Side-chain replacements in a minibinder against a phage gp6-like connector protein

The target was the phage gp6-like head-tail connector protein from Negativicutes.

Target sequence: MEVDAIKTYLRIDDDMVDDDELIQSLMDAAVEYIQNQTGKQYAKDDNVWNVCIRLLVAHWYSNRTLNPTKPGNLSEFPHSVTALIHHIALCQSYPVVTTS

Starting binder sequence: SKFDKKVIKKIIKLLEKIKDDMSKPNKDLVEAVILLLEEMEEFIDSGDEAGAEMTIEDVEEIIDKLIASDDVSEKSKKILKKIKSALKKMKS

Here is the predicted structure of the unmutated complex.
């Protein structure tokens, strides 16, 4: 999934590039987060992975503008992300992360 | 708002019914769809049209995964296709 696809999803104009590096960093963090939570390898072009990544990136991108002086007002993640992570963790068709 | 919460609530009820007949991995996907649609209702209440549109895109992707699944019944796939069509109409 590319930065431009995430920008389209977030309704950010293609020519507005101020946040491109941030969005790429959030996409990379989302992939790493899902791999760490599930023990599964990133599945390119998988619908469930794509939705989970978009939800995480949108959550973190939106939260970058929230007032940090109100700790505890932010939910960690929408419950939909939790359900998708649980699916990826249990779905046998996804390759397990190898340590070798 | 172009988004109709009554239609969304009917879709949620249909999803609850077909969820009971699914394998555990597919129950998780249907539960994710239900939760996203509940979040969509909150976007509608707050007037966040962009949030509602993003949610429909996510729901459609998960529904496509379910429709493509070999272990989802043809009866459930027909219902999922109708749900996708109803969501597509709301996007306009």
């Amino acid at each position: 999934m590319e930065v431009d696809a995430i920008k389209t999803y977030l309704r950010i104009d293609d020519d507005m590039v101020d946040d491109d590096e941030l969005i790429q960093s959030l996409m990379d963090a989302a992939v790493e987060y899902i791999q760490n939570q599930t023990g599964k390898q990133y599945a390119k072009d998988d619908n469930v992975w794509n939705v989970c990544i978009r939800l995480l990136v949108a959550h973190w991108y939106s939260n970058r503008t929230l007032n940090p002086t109100k700790p505890g007002n932010l939910s960690e993640f929408p419950h939909s992300v939790t359900a998708l992570i649980h699916h990826i963790a249990l779905c046998q068709s996804y390759p397990v992360v190898t340590t070798s | 708002s172009k988004f109709d919460k009554k239609v969304i609530k009917k879709i949620i009820k249909l999803l609850e019914k077909i969820k009971d007949d699914m394998s555990k991995p597919n129950k998780d996907l249907v539960e994710a769809v239900i939760l996203l649609l509940e979040e969509m209702e909150e976007f509608i209440d707050s007037g966040d049209e962009a949030g509602a549109e993003m949610t429909i895109e996510d729901v459609e992707e998960i529904i496509d995964k379910l429709i493509a699944s070999d272990d989802v019944s043809e009866k459930s796939k027909k219902i999922l296709k109708k749900i996708k069509s109803a969501l597509k109409k709301m996007k306009s």

All structures and effects described here were computed, by comparing predicted interfaces, and none was measured.

1. With p.Leu29Thr, predicted affinity was much lower than for the starting design, which remained the current lead. Leu29, on the binder's second helix, had rested against target Val48 and His87, and without it the model could not place the binder reliably. Threonine is shorter and partly polar, so it probably could not fill the space that leucine had occupied.

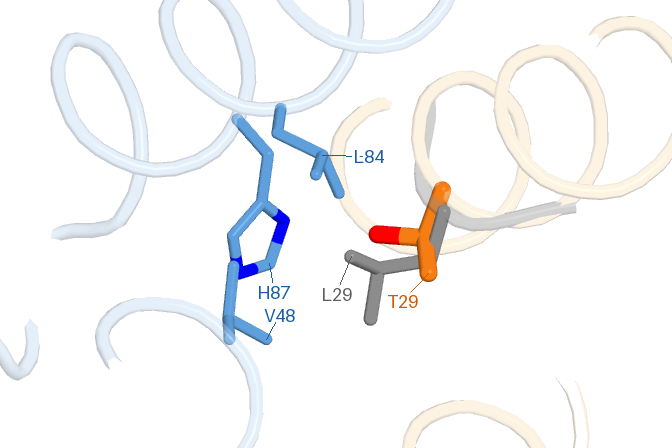
Close-up of p.Leu29Thr on the earlier design's pose, with the old side chain in gray, the new one in orange and target Val48, Leu84 and His87 in blue. The close-ups each come from a single predicted structure, whose polar contacts are dashed; the text goes by what most predictions agree on, which may be fewer bonds.

2. The combination p.Pro25Glu/p.Leu29Phe/p.Glu39Asp/p.Glu57Ile was predicted to destabilize the complex severely and was dropped. In the current lead, the backbone of Pro25 hydrogen-bonded to target His87, Glu39 hydrogen-bonded to target Ser80, and Glu57 paired with target Arg11. No dependable arrangement emerged for the variant. The renewed loss of Leu29 was a plausible cause, but it could not be separated from the other replacements.

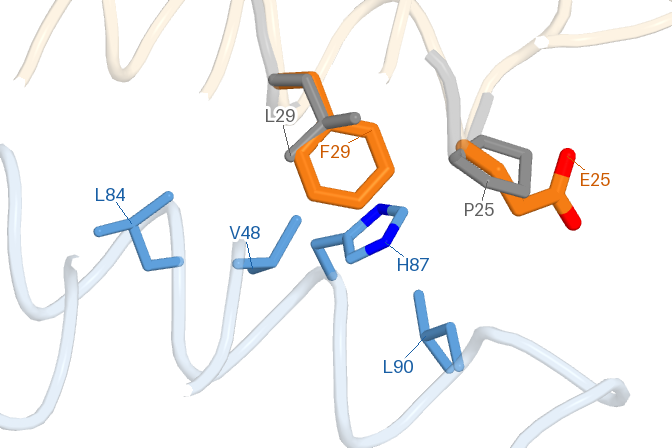
p.Leu29Phe and p.Pro25Glu on the earlier design's pose, beside target Val48, Leu84, His87 and Leu90.

3. On its own, p.Leu29Asn was expected to reduce affinity sharply, and the starting design stayed in place. Again the binder's position became uncertain. Asparagine is close to leucine in size but ends in a polar amide, which suggested that the site between target Val48 and His87 needed hydrocarbon as well as volume.

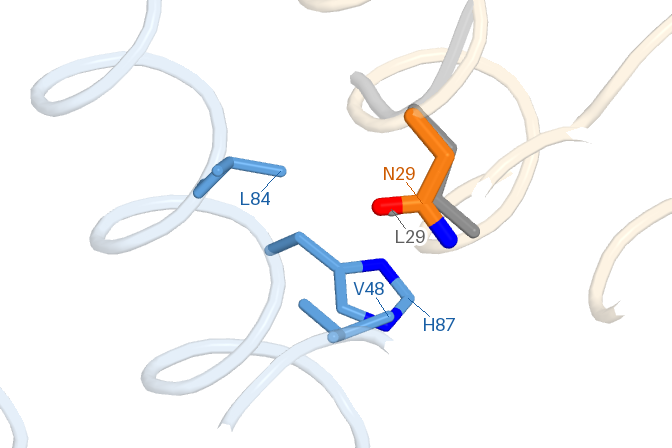
p.Leu29Asn on the earlier design's pose, with target Val48, Leu84 and His87.

4. For p.Leu36Phe, predicted affinity was lower, so leucine was kept. Leu36, further along the second helix, lay against target Leu55 and Ser80. Phenylalanine retained both and reached target Val51, while binder Ala50 and Ile62 met target Arg11 and Val48, respectively. However, binder Glu39 lost its hydrogen bond to Ser80, and binder Glu53 and Glu57 lost their salt bridges to Arg11. The larger ring may have shifted the helices enough to trade polar pairings for less useful packing.

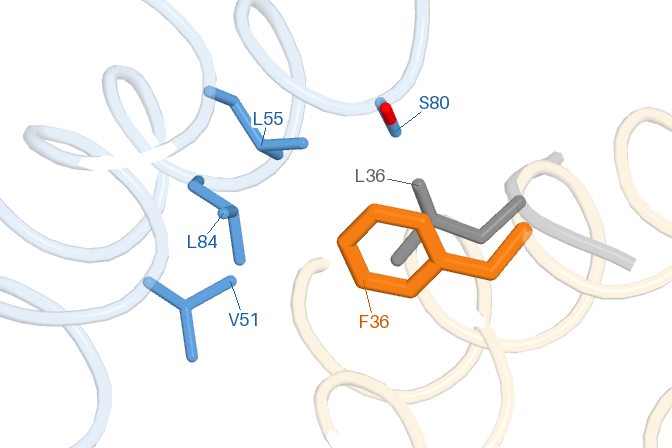
p.Leu36Phe among target Val51, Leu55, Ser80 and Leu84.

5. The replacement p.Leu35Gly was expected to enhance affinity, and this variant became the current lead. Leu35 had pressed against target His79 and Ser80, whereas glycine only grazed Ser80. On the third helix, binder Ile62 gained contact with target Val48. Glycine usually weakens a helix and offers almost no surface, so the likeliest reading was that leucine had been too bulky here and its removal let the binder settle.

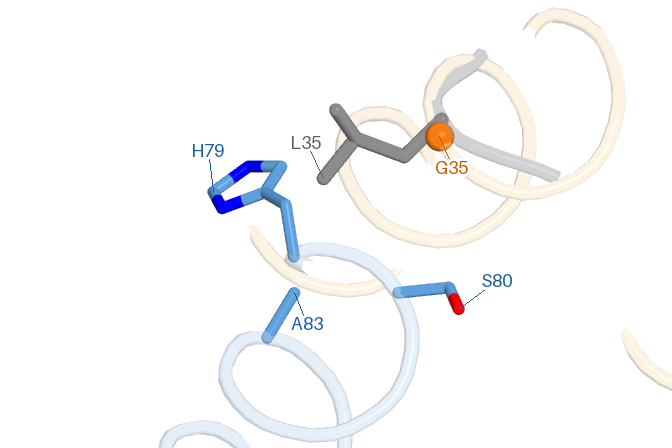
p.Leu35Gly opposite target His79, Ser80 and Ala83.

6. Built on that new lead, p.Glu61Phe was predicted to destabilize the complex and was not kept. Glu61, on the third helix, lay against target Asn47 and Val51, with a backbone hydrogen bond to Asn47 and a salt bridge to target Arg54. Phenylalanine preserved the packing and the backbone bond, but could only lean on Arg54. Binder Glu53 also lost its bridge to target Arg11. A ring was apparently a poor substitute for a negative charge beside the arginine.

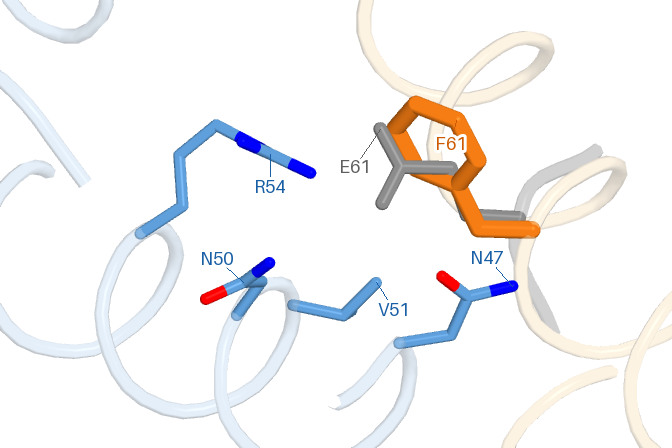
p.Glu61Phe with target Asn47, Asn50, Val51 and Arg54.

7. With p.Pro25Leu, predicted affinity was essentially unchanged, and the current lead stood. Leucine kept proline's backbone hydrogen bond to target His87 and added packing against target His87, Leu90 and Cys91. Binder Asp28 also gained a hydrogen bond to the His87 backbone. The contacts did not explain why these additions brought no predicted benefit.

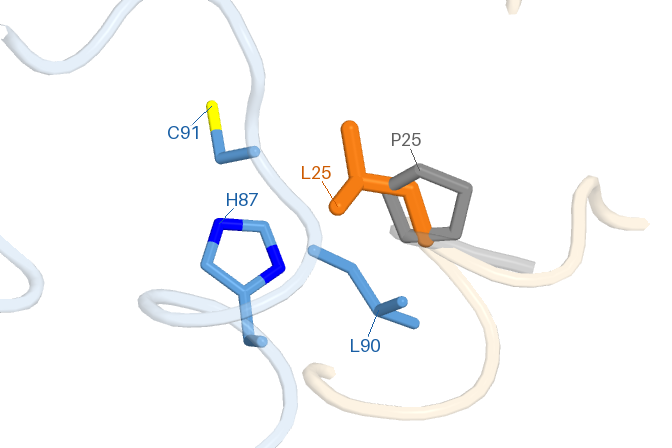
p.Pro25Leu next to target His87, Leu90 and Cys91.

8. Predicted affinity was lower for p.Asp58Tyr, which was set aside. Asp58, in the middle of the third helix, hydrogen-bonded to target Tyr9 and formed a salt bridge with target Arg54, while touching Tyr9 and Val51. Tyrosine spread its packing to target Arg54 and Leu55 but made neither polar interaction. At target Arg11, binder Ala50 moved into contact and binder Glu53 lost its bridge. As at position 61, extra surface seemed not to repay the loss of an acid facing Arg54.

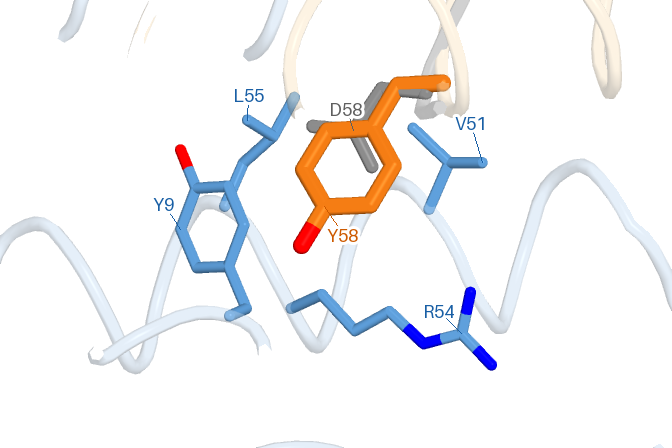
p.Asp58Tyr among target Tyr9, Val51, Arg54 and Leu55.

9. The replacement p.Glu39Leu was expected to reduce affinity, so the current lead kept its glutamate. Glu39, late in the second helix, had hydrogen-bonded to target Ser80, while leucine found no lasting partner. Binder Leu36 gained a backbone hydrogen bond to Ser80, but binder Ile62 came away from target Leu84. A nonpolar side chain probably suited this polar edge poorly, and the lost packing may have added to the cost.

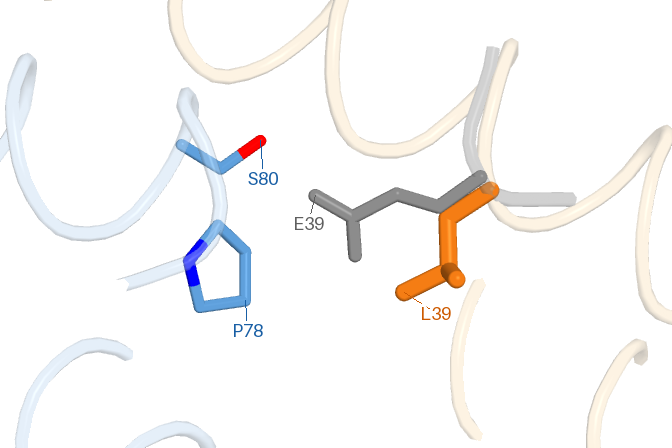
p.Glu39Leu near target Pro78 and Ser80.

10. Reversing a charge with p.Asp28Lys left predicted affinity about the same, and the variant was not carried forward. Lysine, on the second helix, still lay against target His86 and His87, although the hydrogen bond to His86 disappeared. Binder Pro25 gained contact with target Leu90, and binder Asp48 took over from Glu53 in pairing with target Arg11. Position 28 therefore did not appear to require a negative charge.

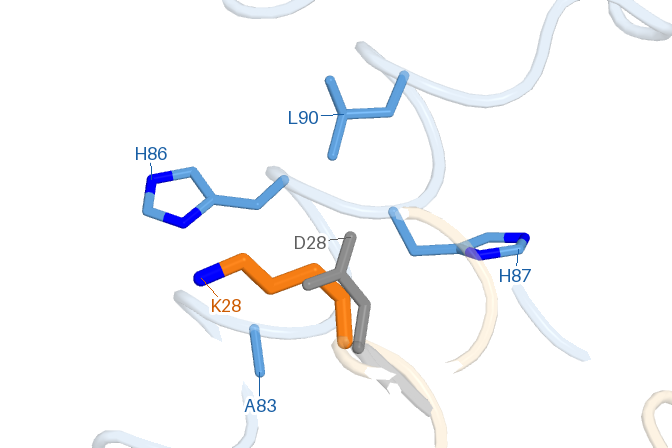
p.Asp28Lys with target Ala83, His86, His87 and Leu90.

11. Together, p.Glu39Arg/p.Ala50Val/p.Glu53Asp/p.Lys65Ile were predicted to destabilize the complex greatly, leaving the current lead unchanged. The model gave no trustworthy placement. In the lead, Glu39 bonded to target Ser80, Ala50 and Glu53 faced target Arg11, and Lys65 paired with target Asp46 while lying against target Val48. Isoleucine could not maintain that last salt bridge, but the blame could not be assigned to any single replacement.

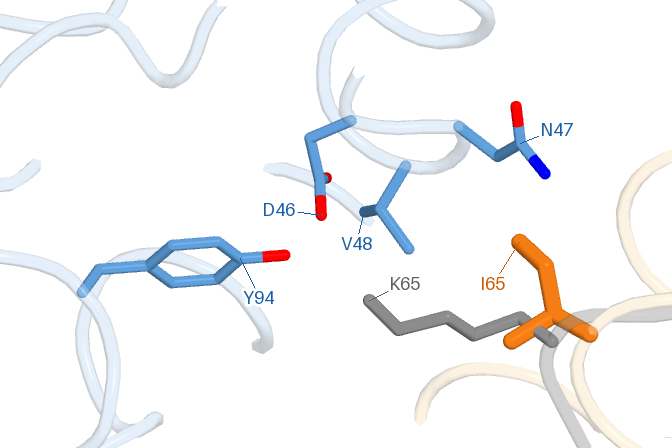
p.Lys65Ile with target Asp46, Asn47, Val48 and Tyr94.

12. For p.Asp28Tyr/p.Gly35Ser/p.Lys65Arg/p.Lys81Arg, predicted affinity was higher, and this variant became the current lead. Tyr28 gave up aspartate's hydrogen bond to target His86, but its broad ring covered target Ala83 and Leu90 as well as His86 and His87. Ser35, still small, fitted against target His79 and Ser80 and hydrogen-bonded to the Ser80 backbone. Arg65, on the third helix, kept lysine's salt bridge to target Asp46 and contact with Val48, and added a hydrogen bond to target Tyr94. Position 81, on the fourth helix, had no stable target contact before or after. Elsewhere, binder Pro25 gained contact with Leu90, and binder Ile62 left Val48. The replacements at 28, 35 and 65 were all plausible contributors, though none was tested alone.

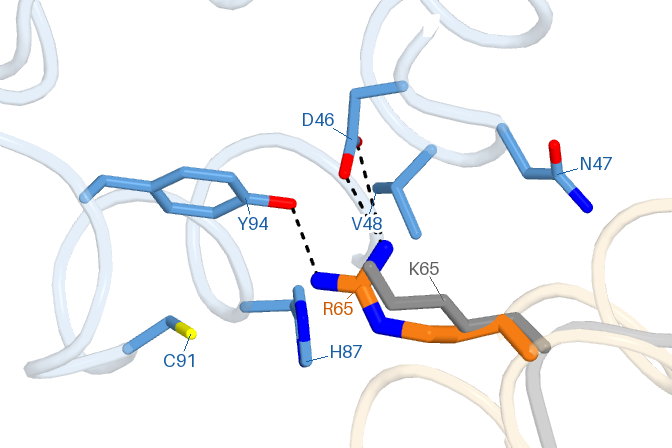
p.Lys65Arg with target Asp46, Asn47, Val48, His87, Cys91 and Tyr94.

13. Against this lead, p.Lys24Gln/p.Pro25Val/p.Ser35Ala/p.Glu39Asp had no clear effect on predicted affinity and was not adopted. Gln24 touched target Leu90 as lysine had, and Val25 kept the backbone bond to target His87 while extending its packing to His87 and Cys91. Ala35 still met target His79 and Ser80, without serine's hydrogen bond, and the shorter Asp39 scarcely reached Ser80. Binder Tyr28 lost target Ala83, and binder Glu31 lost a hydrogen bond to His79. Gains and losses may have cancelled, but the bonds to Ser80 did not seem indispensable. The trouble with leucine at 39 had thus probably involved more than a missing hydrogen bond.

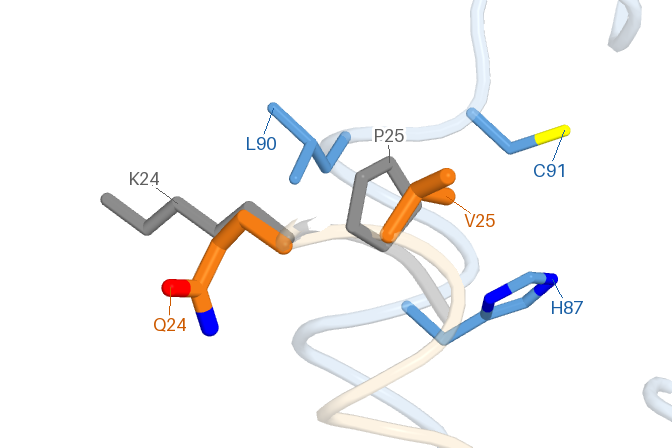
p.Pro25Val and p.Lys24Gln beside target His87, Leu90 and Cys91.

14. Predicted affinity also held steady with p.Ala50Glu, and the current lead was retained. Ala50, on the third helix, had only brushed target Arg11. Glutamate lay against the arginine without forming a salt bridge. Binder Asp48 gained such a bridge, while binder Glu53 and Glu57 lost theirs. Another acid seemed merely to change which neighbors paired with Arg11.

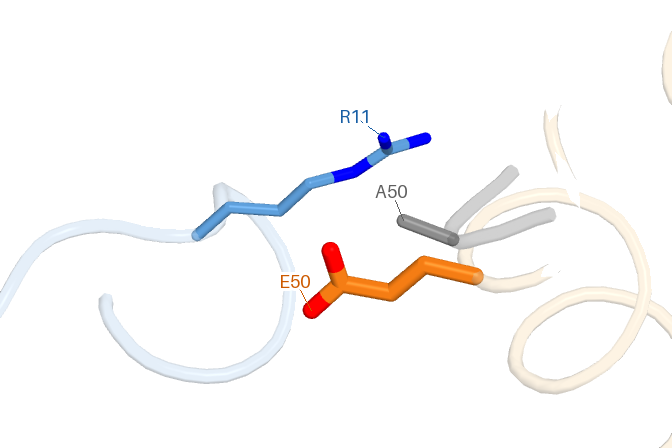
p.Ala50Glu facing target Arg11.

15. The set p.Glu31Trp/p.Ala32Thr/p.Met54Trp/p.Arg65Asn was expected to reduce affinity drastically and was discarded. In the current lead, Glu31 hydrogen-bonded to target His79, Ala32 sat against target Leu84, Met54 lay on target Tyr9, and Arg65 reached target Asp46 and Tyr94. The variant could not be positioned with any certainty. Crowding by the larger side chains and loss of the charge at 65 were both possible causes.

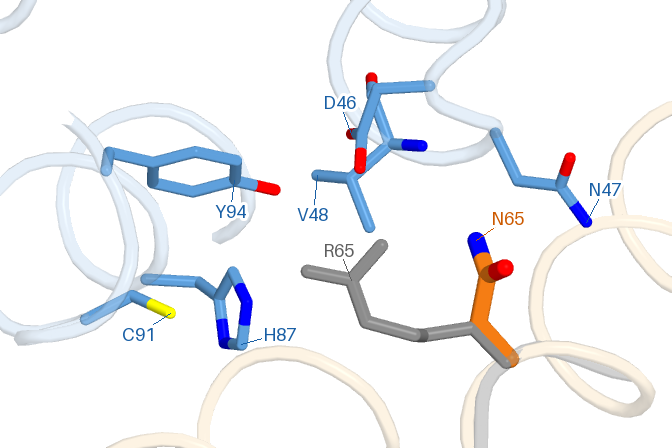
p.Arg65Asn on the earlier design's pose, with target Asp46, Asn47, Val48, His87, Cys91 and Tyr94.

16. With p.Leu29Val/p.Ala32Phe/p.Ala50Asn/p.Glu61Tyr, predicted affinity was far lower, so the current lead stayed. No reliable complex was modelled. The variant shortened the side chain facing target Val48 and His87, put a ring where alanine had met target Leu84, altered a marginal neighbor of target Arg11, and removed an acid paired with target Arg54. Earlier single replacements made positions 29 and 61 suspects, without settling the matter.

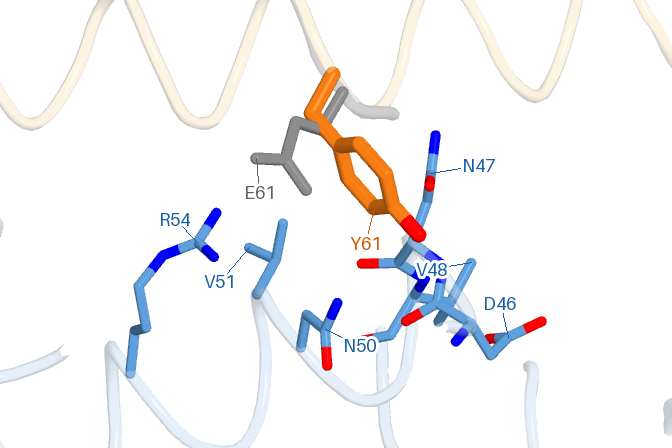
p.Glu61Tyr on the earlier design's pose, with target Asp46, Asn47, Val48, Asn50, Val51 and Arg54.

17. The combination p.Tyr28Phe/p.Leu29Asp/p.Ala50Leu/p.Met54Gly was predicted to destabilize the complex strongly and was not kept. Its binding arrangement was unresolved. Phenylalanine preserved the ring at 28 and leucine added bulk near target Arg11, but glycine removed the side chain that had covered target Tyr9. A charge at 29, beside target Val48, was a likely liability, given the result with asparagine.

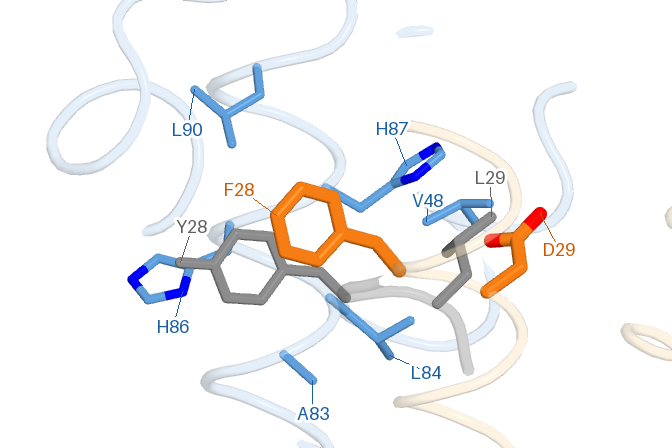
p.Tyr28Phe and p.Leu29Asp with target Val48, Ala83, Leu84, His86, His87 and Leu90.

18. Predicted affinity was much lower for p.Tyr28Phe/p.Leu29Tyr/p.Leu36Tyr/p.Met54Gln, and the current lead was kept. The binder's placement was again doubtful. Large rings replaced the leucines that had faced target Val48 and His87 and target Leu55 and Ser80, while a polar amide replaced methionine beside target Tyr9. Overcrowding would fit the earlier result with phenylalanine at 36, although no replacement was isolated here.

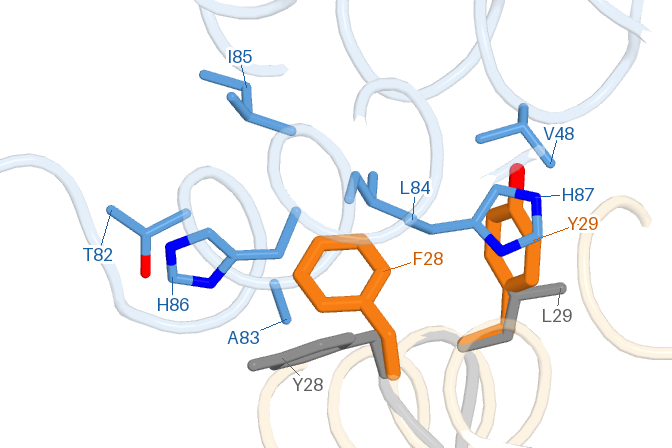
p.Tyr28Phe and p.Leu29Tyr on the earlier design's pose, with target Val48, Ala83, Leu84, His86 and His87 among the residues drawn.

The best design overall was variant 12, which differed from the start by p.Asp28Tyr/p.Leu35Ser/p.Lys65Arg/p.Lys81Arg. Its interface was modelled with confidence, and its predicted affinity was higher than that of the starting design.

Final binder sequence: SKFDKKVIKKIIKLLEKIKDDMSKPNKYLVEAVISLLEEMEEFIDSGDEAGAEMTIEDVEEIIDRLIASDDVSEKSKKILRKIKSALKKMKS

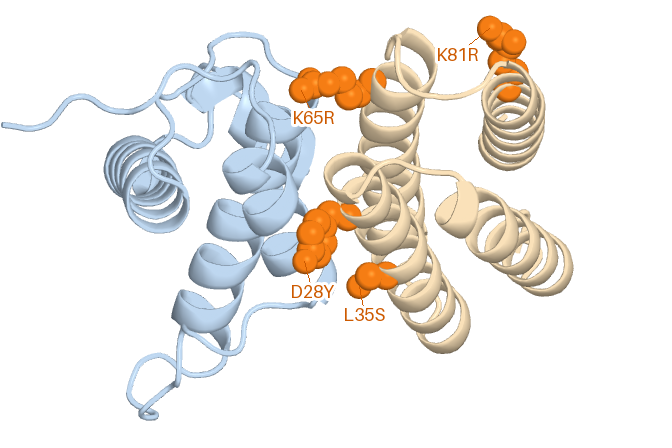
The whole final complex, with the target in pale blue, the binder in pale orange and the side chains that differ from the start as orange spheres.

For this target, the predictions favored a nonpolar center of closely fitted side chains, carried by the binder's second and third helices. Leu29, against target Val48 and His87, appeared especially sensitive, since every variant that replaced it had much lower predicted affinity. Leucine was preferred to phenylalanine at 36, near target Leu55. Ala32, Met54 and Ile62 completed the packing against target Leu84, Tyr9 and Val51, though none was varied alone. At binder position 35, facing target His79 and Ser80, the predictions favored a small residue over leucine.

Around that center, they favored the acids Asp58 and Glu61 opposite target Arg54, and a polar side chain at binder position 39. Target Arg11 accepted different acidic partners, and binder positions 25 and 50 tolerated the single replacements tried. Binder Tyr28, over target His86 and His87, and binder Arg65, reaching target Asp46 and Tyr94, were supported only as part of a combination. The predictions argued against polar side chains at 29, extra bulk at 35 or 36, leucine at 39, and aromatic rings in place of the acids at 58 and 61, even where those rings touched more of the target.